Fitting a small binder to a Xanthomonas DUF3088 protein

The surface this binder covers, on a DUF3088 domain-containing protein from Xanthomonas, combines a helix, neighbouring strands and loops, and the start of the chain.

Target sequence: MSKSPVRDTLFLAETAFAIDGDGPFYCGDCIAIEGLLSLSPSIAEGLDIRRLAFPRPRQALVALLGKPHQSLPVLVLAATAADHPAGSKQAGQCRVIDDEAAIRAYLSQRFAVARQR

Starting binder, 71 residues: QRYDIKRNGLVGTLEFFDFFRNGKYDAAVVSDEKDDVFVFDVENKEEVESDLSEEDSKIAEEIILELLAQQ

This is the structural model for those sequences.
């Protein structure tokens, strides 16, 4: 049985974080996706969004994808998602898109919102 | 649902997940002070993966099962 989530689930780093008392930092790849979410708020209505604490282990990713697959950002595809979206790959028991630009392209297409030029 | 845990030398955090959004947990993860992990399949009630010692894995599983029984 697949362990895919019920809805497409987007994991991002928390918006600001510290590393060993240094900071604040933001995740560069995540902020580009946050920008699209801000531009097109309807996206959040159709998927689950989880912002994870920056330090590893990222328990949600470990639970869903396995210990080797903890990079952020990552979009975990629902079991019902279209076959073979561009940029998707297998990670553990799930299909994912873990490239920031590919994630934005997928969201623009799925939700029929603005695309990157 | 997150918990801080301390039992018999196992110190870390425990989190339960409901990825199927049906009001039941489907997975649990324990991580210790060294960022080693224990992954538990709640539906099948079995360990999936563990970096913990055999003793700490047993403790982690006990805590998970105790908390599930309280639901």
């Amino acid at each position: 049985m697949s362990k895919s989530p019920v809805r497409d689930t987007l994991f991002l780093a928390e918006t600001a974080f510290a590393i060993d008392g240094d900071g604040p930092f933001y995740c560069g790849d995540c902020i580009a996706i946050e920008g699209l979410l801000s531009l097109s708020p309807s996206i959040a209505e159709g998927l689950d969004i989880r912002r994870l604490a920056f330090p590893r282990p990222r328990q949600a990713l470990v639970a869903l994808l396995g210990k080797p697959h903890q990079s952020l950002p990552v979009l975990v595809l629902a079991a019902t998602a279209a076959d073979h979206p561009a940029g998707s790959k297998q990670a553990g028991q799930c299909r994912v898109i873990d490239d920031e630009a590919a994630i934005r392209a997928y969201l623009s297409q799925r939700f029929a919102v603005a695309r990157q030029r | 649902q997150r918990y801080d845990i301390k039992r018999n030398g196992l110190v870390g955090t425990l989190e339960f997940f409901d990825f199927f959004r049906n009001g039941k947990y489907d997975a649990a993860v324990v991580s210790d002070e060294k960022d080693d992990v224990f992954v538990f399949d709640v539906e099948n009630k079995e360990e999936v993966e563990s970096d913990l010692s055999e003793e700490d894995s047993k403790i982690a599983e006990e805590i998970i099962l105790e908390l599930l029984a309280q639901q």

All structures and outcomes here are model predictions, untested by experiment. Each candidate makes two swaps in the current lead, initially the starting binder, and only improvements carry forward. Residues belong to the binder unless marked as the target's.

Would binding be better or worse with asparagine in place of Phe20 and phenylalanine in place of Val37?

Prediction: Better. Loop residue Asn20 gives up contact with target Lys3 but hydrogen-bonds to the backbone of target Val6. On strand 4, Phe37 offers target Pro57, Val62 and Lys67 a larger nonpolar surface. Either swap may help, and both enter the current lead.

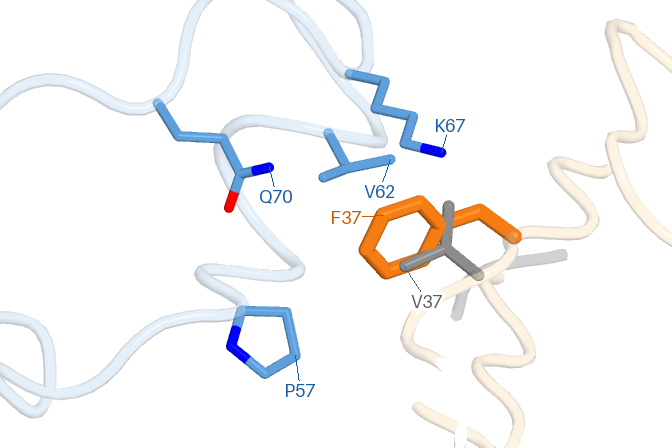
Phenylalanine (new, orange) in place of Val37 (old, gray), beside target Pro57, Val62, Lys67 and Gln70 (blue). These views use one predicted model apiece and draw its polar contacts as dashes; the description keeps to bonds found in a majority of the models.

Do tyrosine in place of Phe17 and valine in place of Arg21 make a better or worse binder?

Prediction: A worse binder. On strand 2, Tyr17 keeps the ring's packing and adds a hydrogen bond to target Ala60's backbone. Val21, however, loses the loop's salt bridge to target Asp48, a plausible cost.

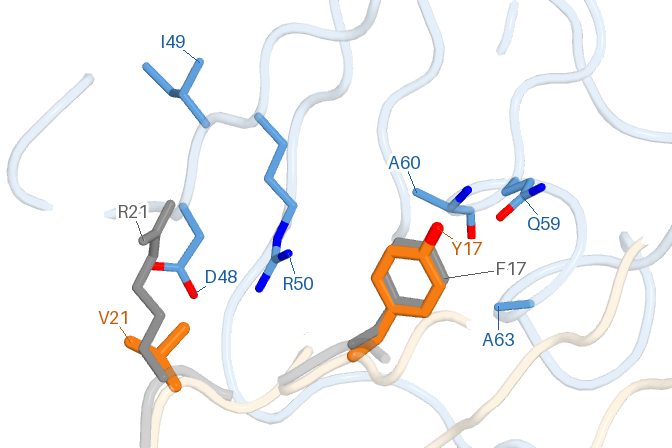
Tyr17 and Val21 with target Asp48, Arg50, Gln59 and Ala60.

True or false: asparagine in place of Asp18 and glutamate in place of Arg21 would favor binding.

Prediction: False; binding should be about the same. Position 18 hydrogen-bonds to target Arg50 through its backbone, which asparagine preserves. Glu21 trades the bridge to target Asp48 for one to target Arg7, perhaps an even exchange.

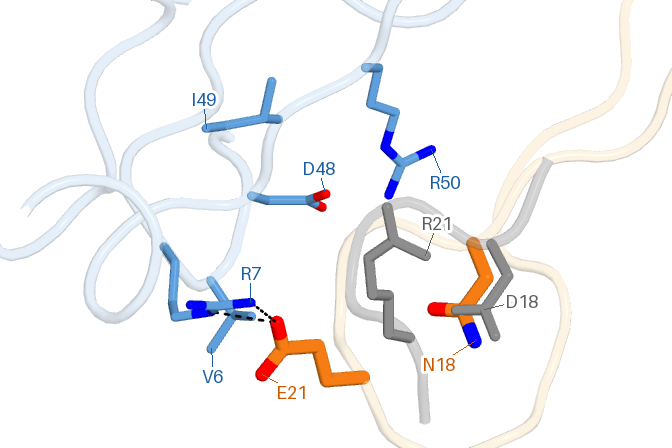
Glu21 and Asn18 with target Arg7, Asp48 and Arg50.

Would valine in place of Phe17 and serine in place of Asp51 change binding?

Prediction: Yes, it becomes much weaker. The ring spans target Gln59, Ala60 and Ala63, whereas valine reaches only Ala60. Serine also removes a loop's salt bridge to target Lys67.

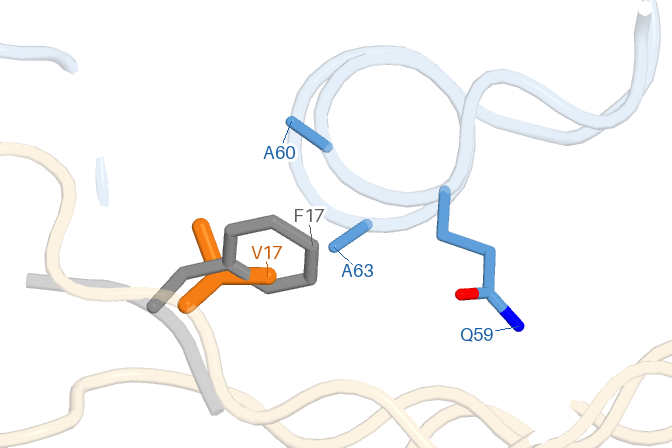
Val17 with target Gln59, Ala60 and Ala63.

Which way does affinity shift with isoleucine in place of Phe17 and asparagine in place of Arg21?

Prediction: Sharply downward. Isoleucine also packs against target Ala60 alone, suggesting that hydrophobicity cannot replace the ring's reach, though the bridge to target Asp48 disappears too.

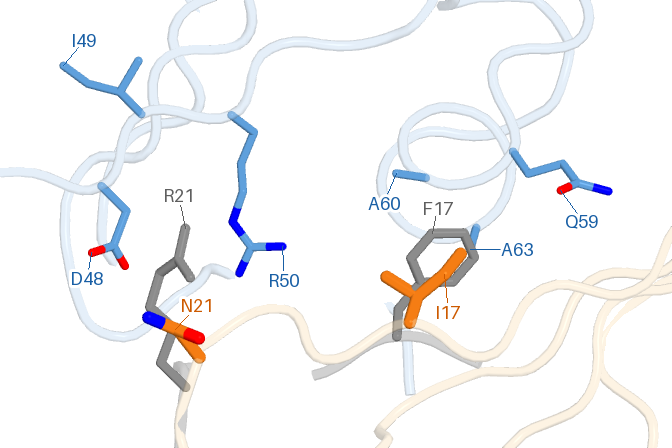
Ile17 and Asn21 with target Asp48, Arg50 and Ala60.

Would binding be better or worse with isoleucine in place of Ala27 and tryptophan in place of Asp35?

Prediction: Neither; it should be similar. These bulkier strand residues add packing, Ile27 against target Lys3 and Ala63, and Trp35 against target Arg56. Nearby, Asn20 loses its hydrogen bond, possibly offsetting the gains.

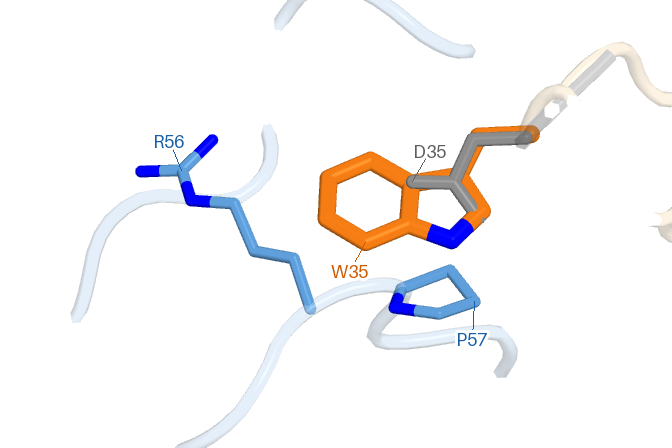
Trp35 with target Arg56 and Pro57.

Do aspartate in place of Phe37 and tryptophan in place of Asp51 make a better or worse binder?

Prediction: A far worse binder. No reliable bound arrangement emerges, so the new contacts are unknown. A charge probably suits target Pro57 and Val62 poorly, and tryptophan cannot form a salt bridge with target Lys67.

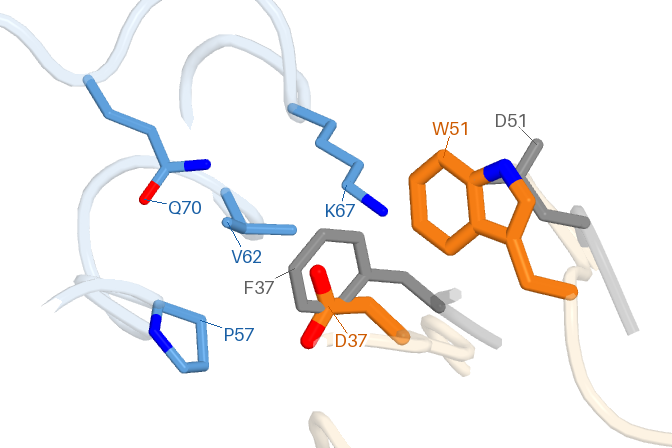
The Asp37 and Trp51 swaps with target Pro57, Val62 and Lys67.

True or false: glutamate in place of Ala27 and lysine in place of Val30 would favor binding.

Prediction: False; they would strongly disfavor it. The binder's placement becomes uncertain. Neither strand 3 position has much target contact beforehand, so lost contacts don't explain this; the new charges might disturb the binder's own sheet.

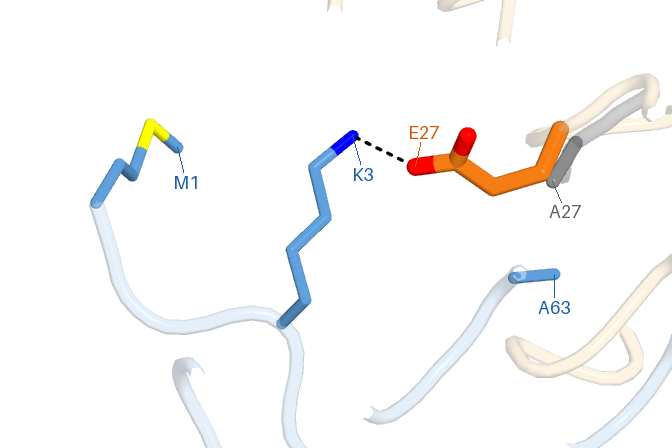
The Glu27 swap with target Met1, Lys3 and Ala63.

Would methionine in place of Arg21 and alanine in place of Phe40 change binding?

Prediction: Yes, it weakens. Methionine is long but lacks the charge to pair with target Asp48. Phe40, on strand 4, has no consistent target contact, so any cost there may be structural.

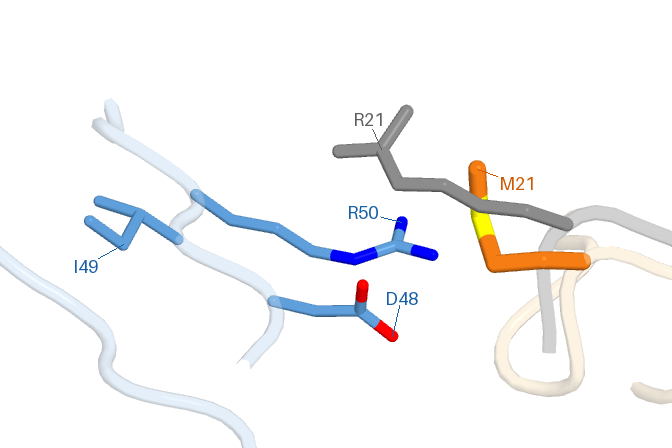
Met21 with target Asp48, Ile49 and Arg50.

Which way does affinity shift with alanine in place of Ser31 and valine in place of Phe37?

Prediction: Downward. Alanine touches target Pro57 but lacks the hydroxyl that links strand 3 to target Gln59. Valine keeps the ring's partners, probably covering them less fully.

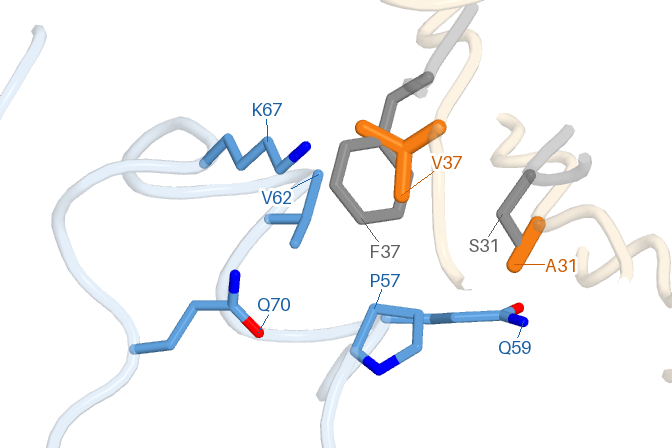
Val37 and Ala31 with target Pro57, Gln59, Val62 and Lys67.

Would binding be better or worse with asparagine in place of Asp18 and alanine in place of Asp51?

Prediction: Worse, apparently. Asn18 again preserves its backbone hydrogen bond, making the lost bridge from Asp51 to target Lys67 the likelier cause.

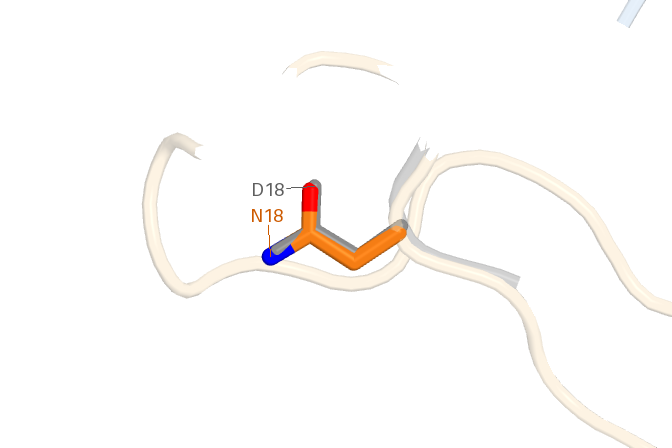
Asn18, with no target residue close enough to draw.

Do asparagine in place of Asp36 and leucine in place of Asp51 make a better or worse binder?

Prediction: A far worse binder. Both aspartates form salt bridges with target Lys67. Leucine still rests against that lysine, but nonpolar contact seems a poor substitute for charge pairing.

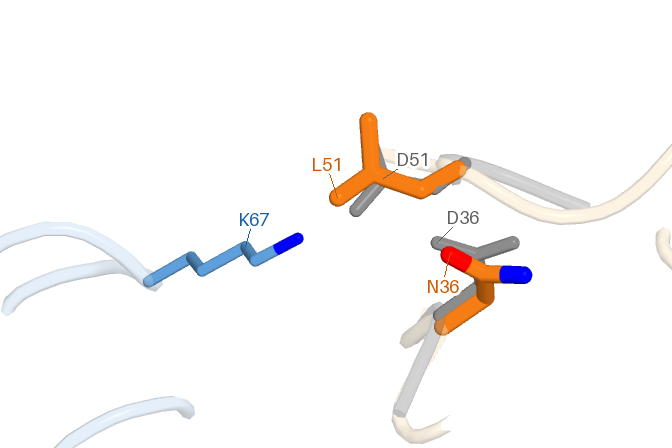
Leu51 and Asn36 with target Lys67.

True or false: tryptophan in place of Asp26 and methionine in place of Phe40 would favor binding.

Prediction: False; binding would suffer greatly. Asp26, on strand 3, lies against target Met1 in the current lead. Tryptophan might crowd that spot, or Met40 might unsettle the fold, but the modelled complex is too uncertain to tell.

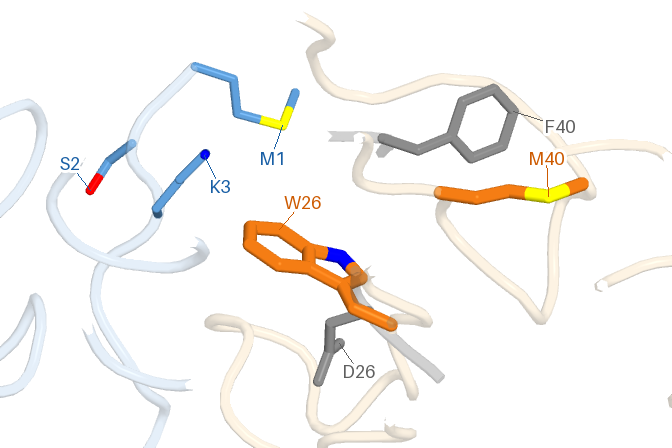
The Trp26 and Met40 swaps with target Met1, Ser2 and Lys3.

Would glutamate in place of Thr13 and isoleucine in place of Phe37 change binding?

Prediction: Yes, it weakens. Strand 2 loses threonine's hydrogen bond to target Gln59. Isoleucine keeps contact with target Pro57 but misses target Val62 and Lys67, which the broader ring reaches.

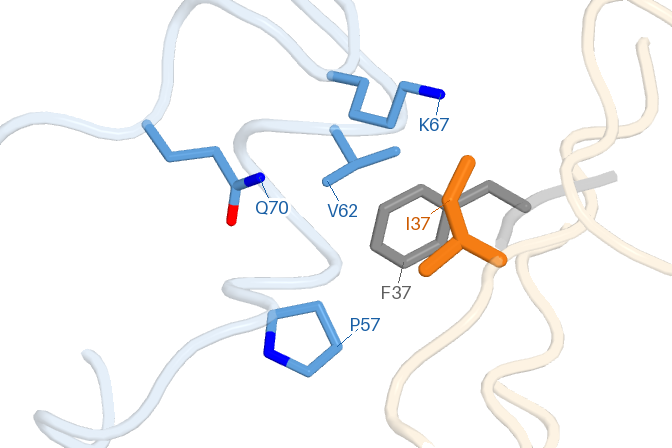
Ile37 with target Pro57, Val62 and Lys67.

Which way does affinity shift with isoleucine in place of Phe19 and leucine in place of Asp26?

Prediction: Steeply downward. In the current lead, loop residue Phe19 nestles among target Met1, Phe11, Ala60, Ala63 and Leu64. Isoleucine may fit this nonpolar patch badly, and Leu26 may contribute, but the candidate cannot be placed reliably.

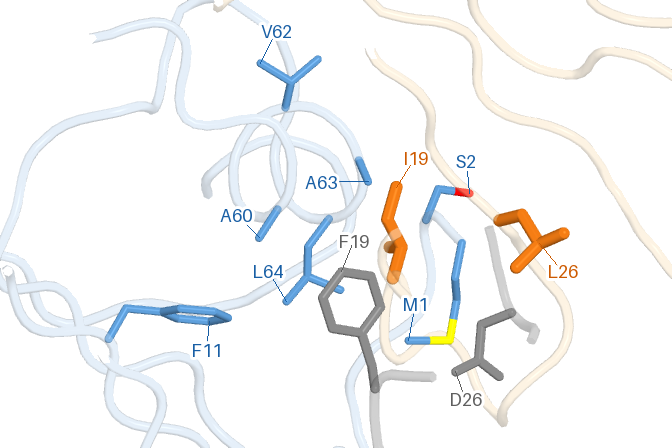
Ile19 and Leu26, laid onto the current lead's pose, with target Met1, Phe11, Ala63 and Leu64.

Would binding be better or worse with alanine in place of both Thr13 and Arg21?

Prediction: Much worse. Methyl groups can supply neither the hydrogen bond to target Gln59 nor the salt bridge to target Asp48, and the losses probably add up.

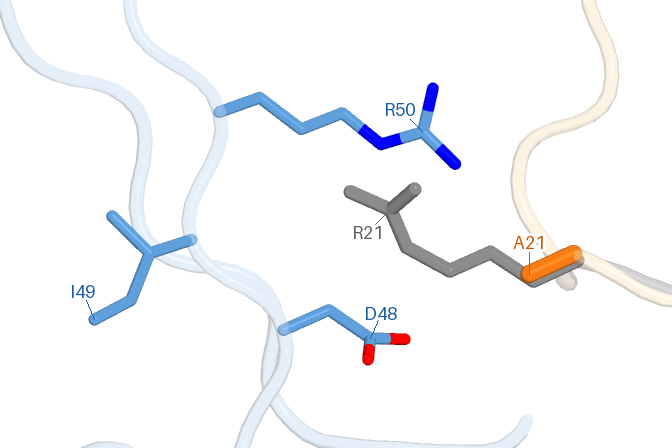
Ala21 with target Asp48, Ile49 and Arg50.

Do glycine in place of Asn8 and threonine in place of Asp26 make a better or worse binder?

Prediction: A better binder, and both swaps join the current lead. Contacts don't explain it: neither new residue consistently touches the target, and position 26 lets go of target Met1. Glycine may ease its loop's turn, while threonine generally suits strands.

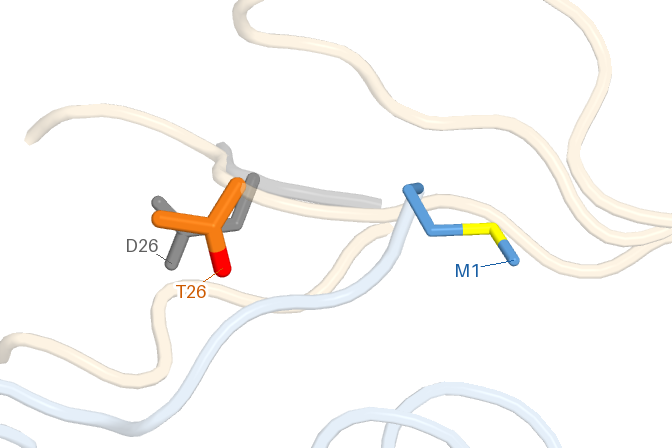
Thr26 with target Met1.

True or false: methionine in place of Asp41 and tyrosine in place of Glu43 would favor binding.

Prediction: False; they would disfavor it. Both acids, on strand 4 and the following loop, form salt bridges with target Lys3, which their neutral replacements only graze. A new bridge from Glu47 apparently falls short of compensating.

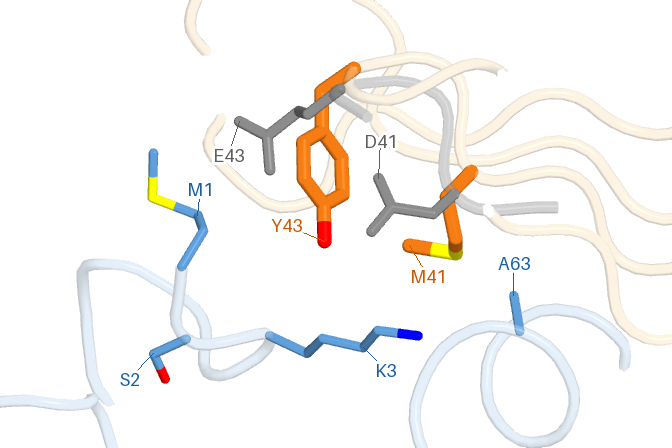
Met41 and Tyr43 with target Met1, Lys3 and Ala63.

The best design overall carries Gly8, Asn20, Thr26 and Phe37. It is predicted to bind far better than the starting binder, with a confidently modelled interface.

Final sequence: QRYDIKRGGLVGTLEFFDFNRNGKYTAAVVSDEKDDFFVFDVENKEEVESDLSEEDSKIAEEIILELLAQQ

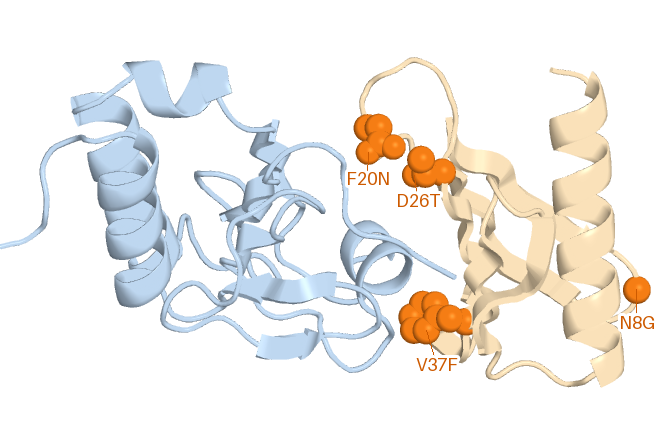
The final complex, with the target pale blue, the binder pale orange and side chains that differ from the start as orange spheres.

For this target, the predictions favor aromatic rings at binder positions 17, 19 and 37, spread over the target's helix and nearby Pro57. Around them, they favor small hydrogen-bonding side chains: Thr13 and Ser31 for target Gln59, and Asn20 for the backbone of target Val6.

They also favor matched charges: Asp36 and Asp51 for target Lys67, Asp41 and Glu43 for target Lys3, and a salt bridge from position 21, whether arginine to target Asp48 or glutamate to target Arg7. Gly8 and Thr26 are favored together, perhaps through the binder's own shape.

Because the swaps come in pairs, each position's share remains an inference. Still, the predictions argue against trading the rings for branched or charged side chains, neutralizing the salt bridges, charging positions 27 and 30 together, placing bulky nonpolar residues at 26, or replacing Phe40.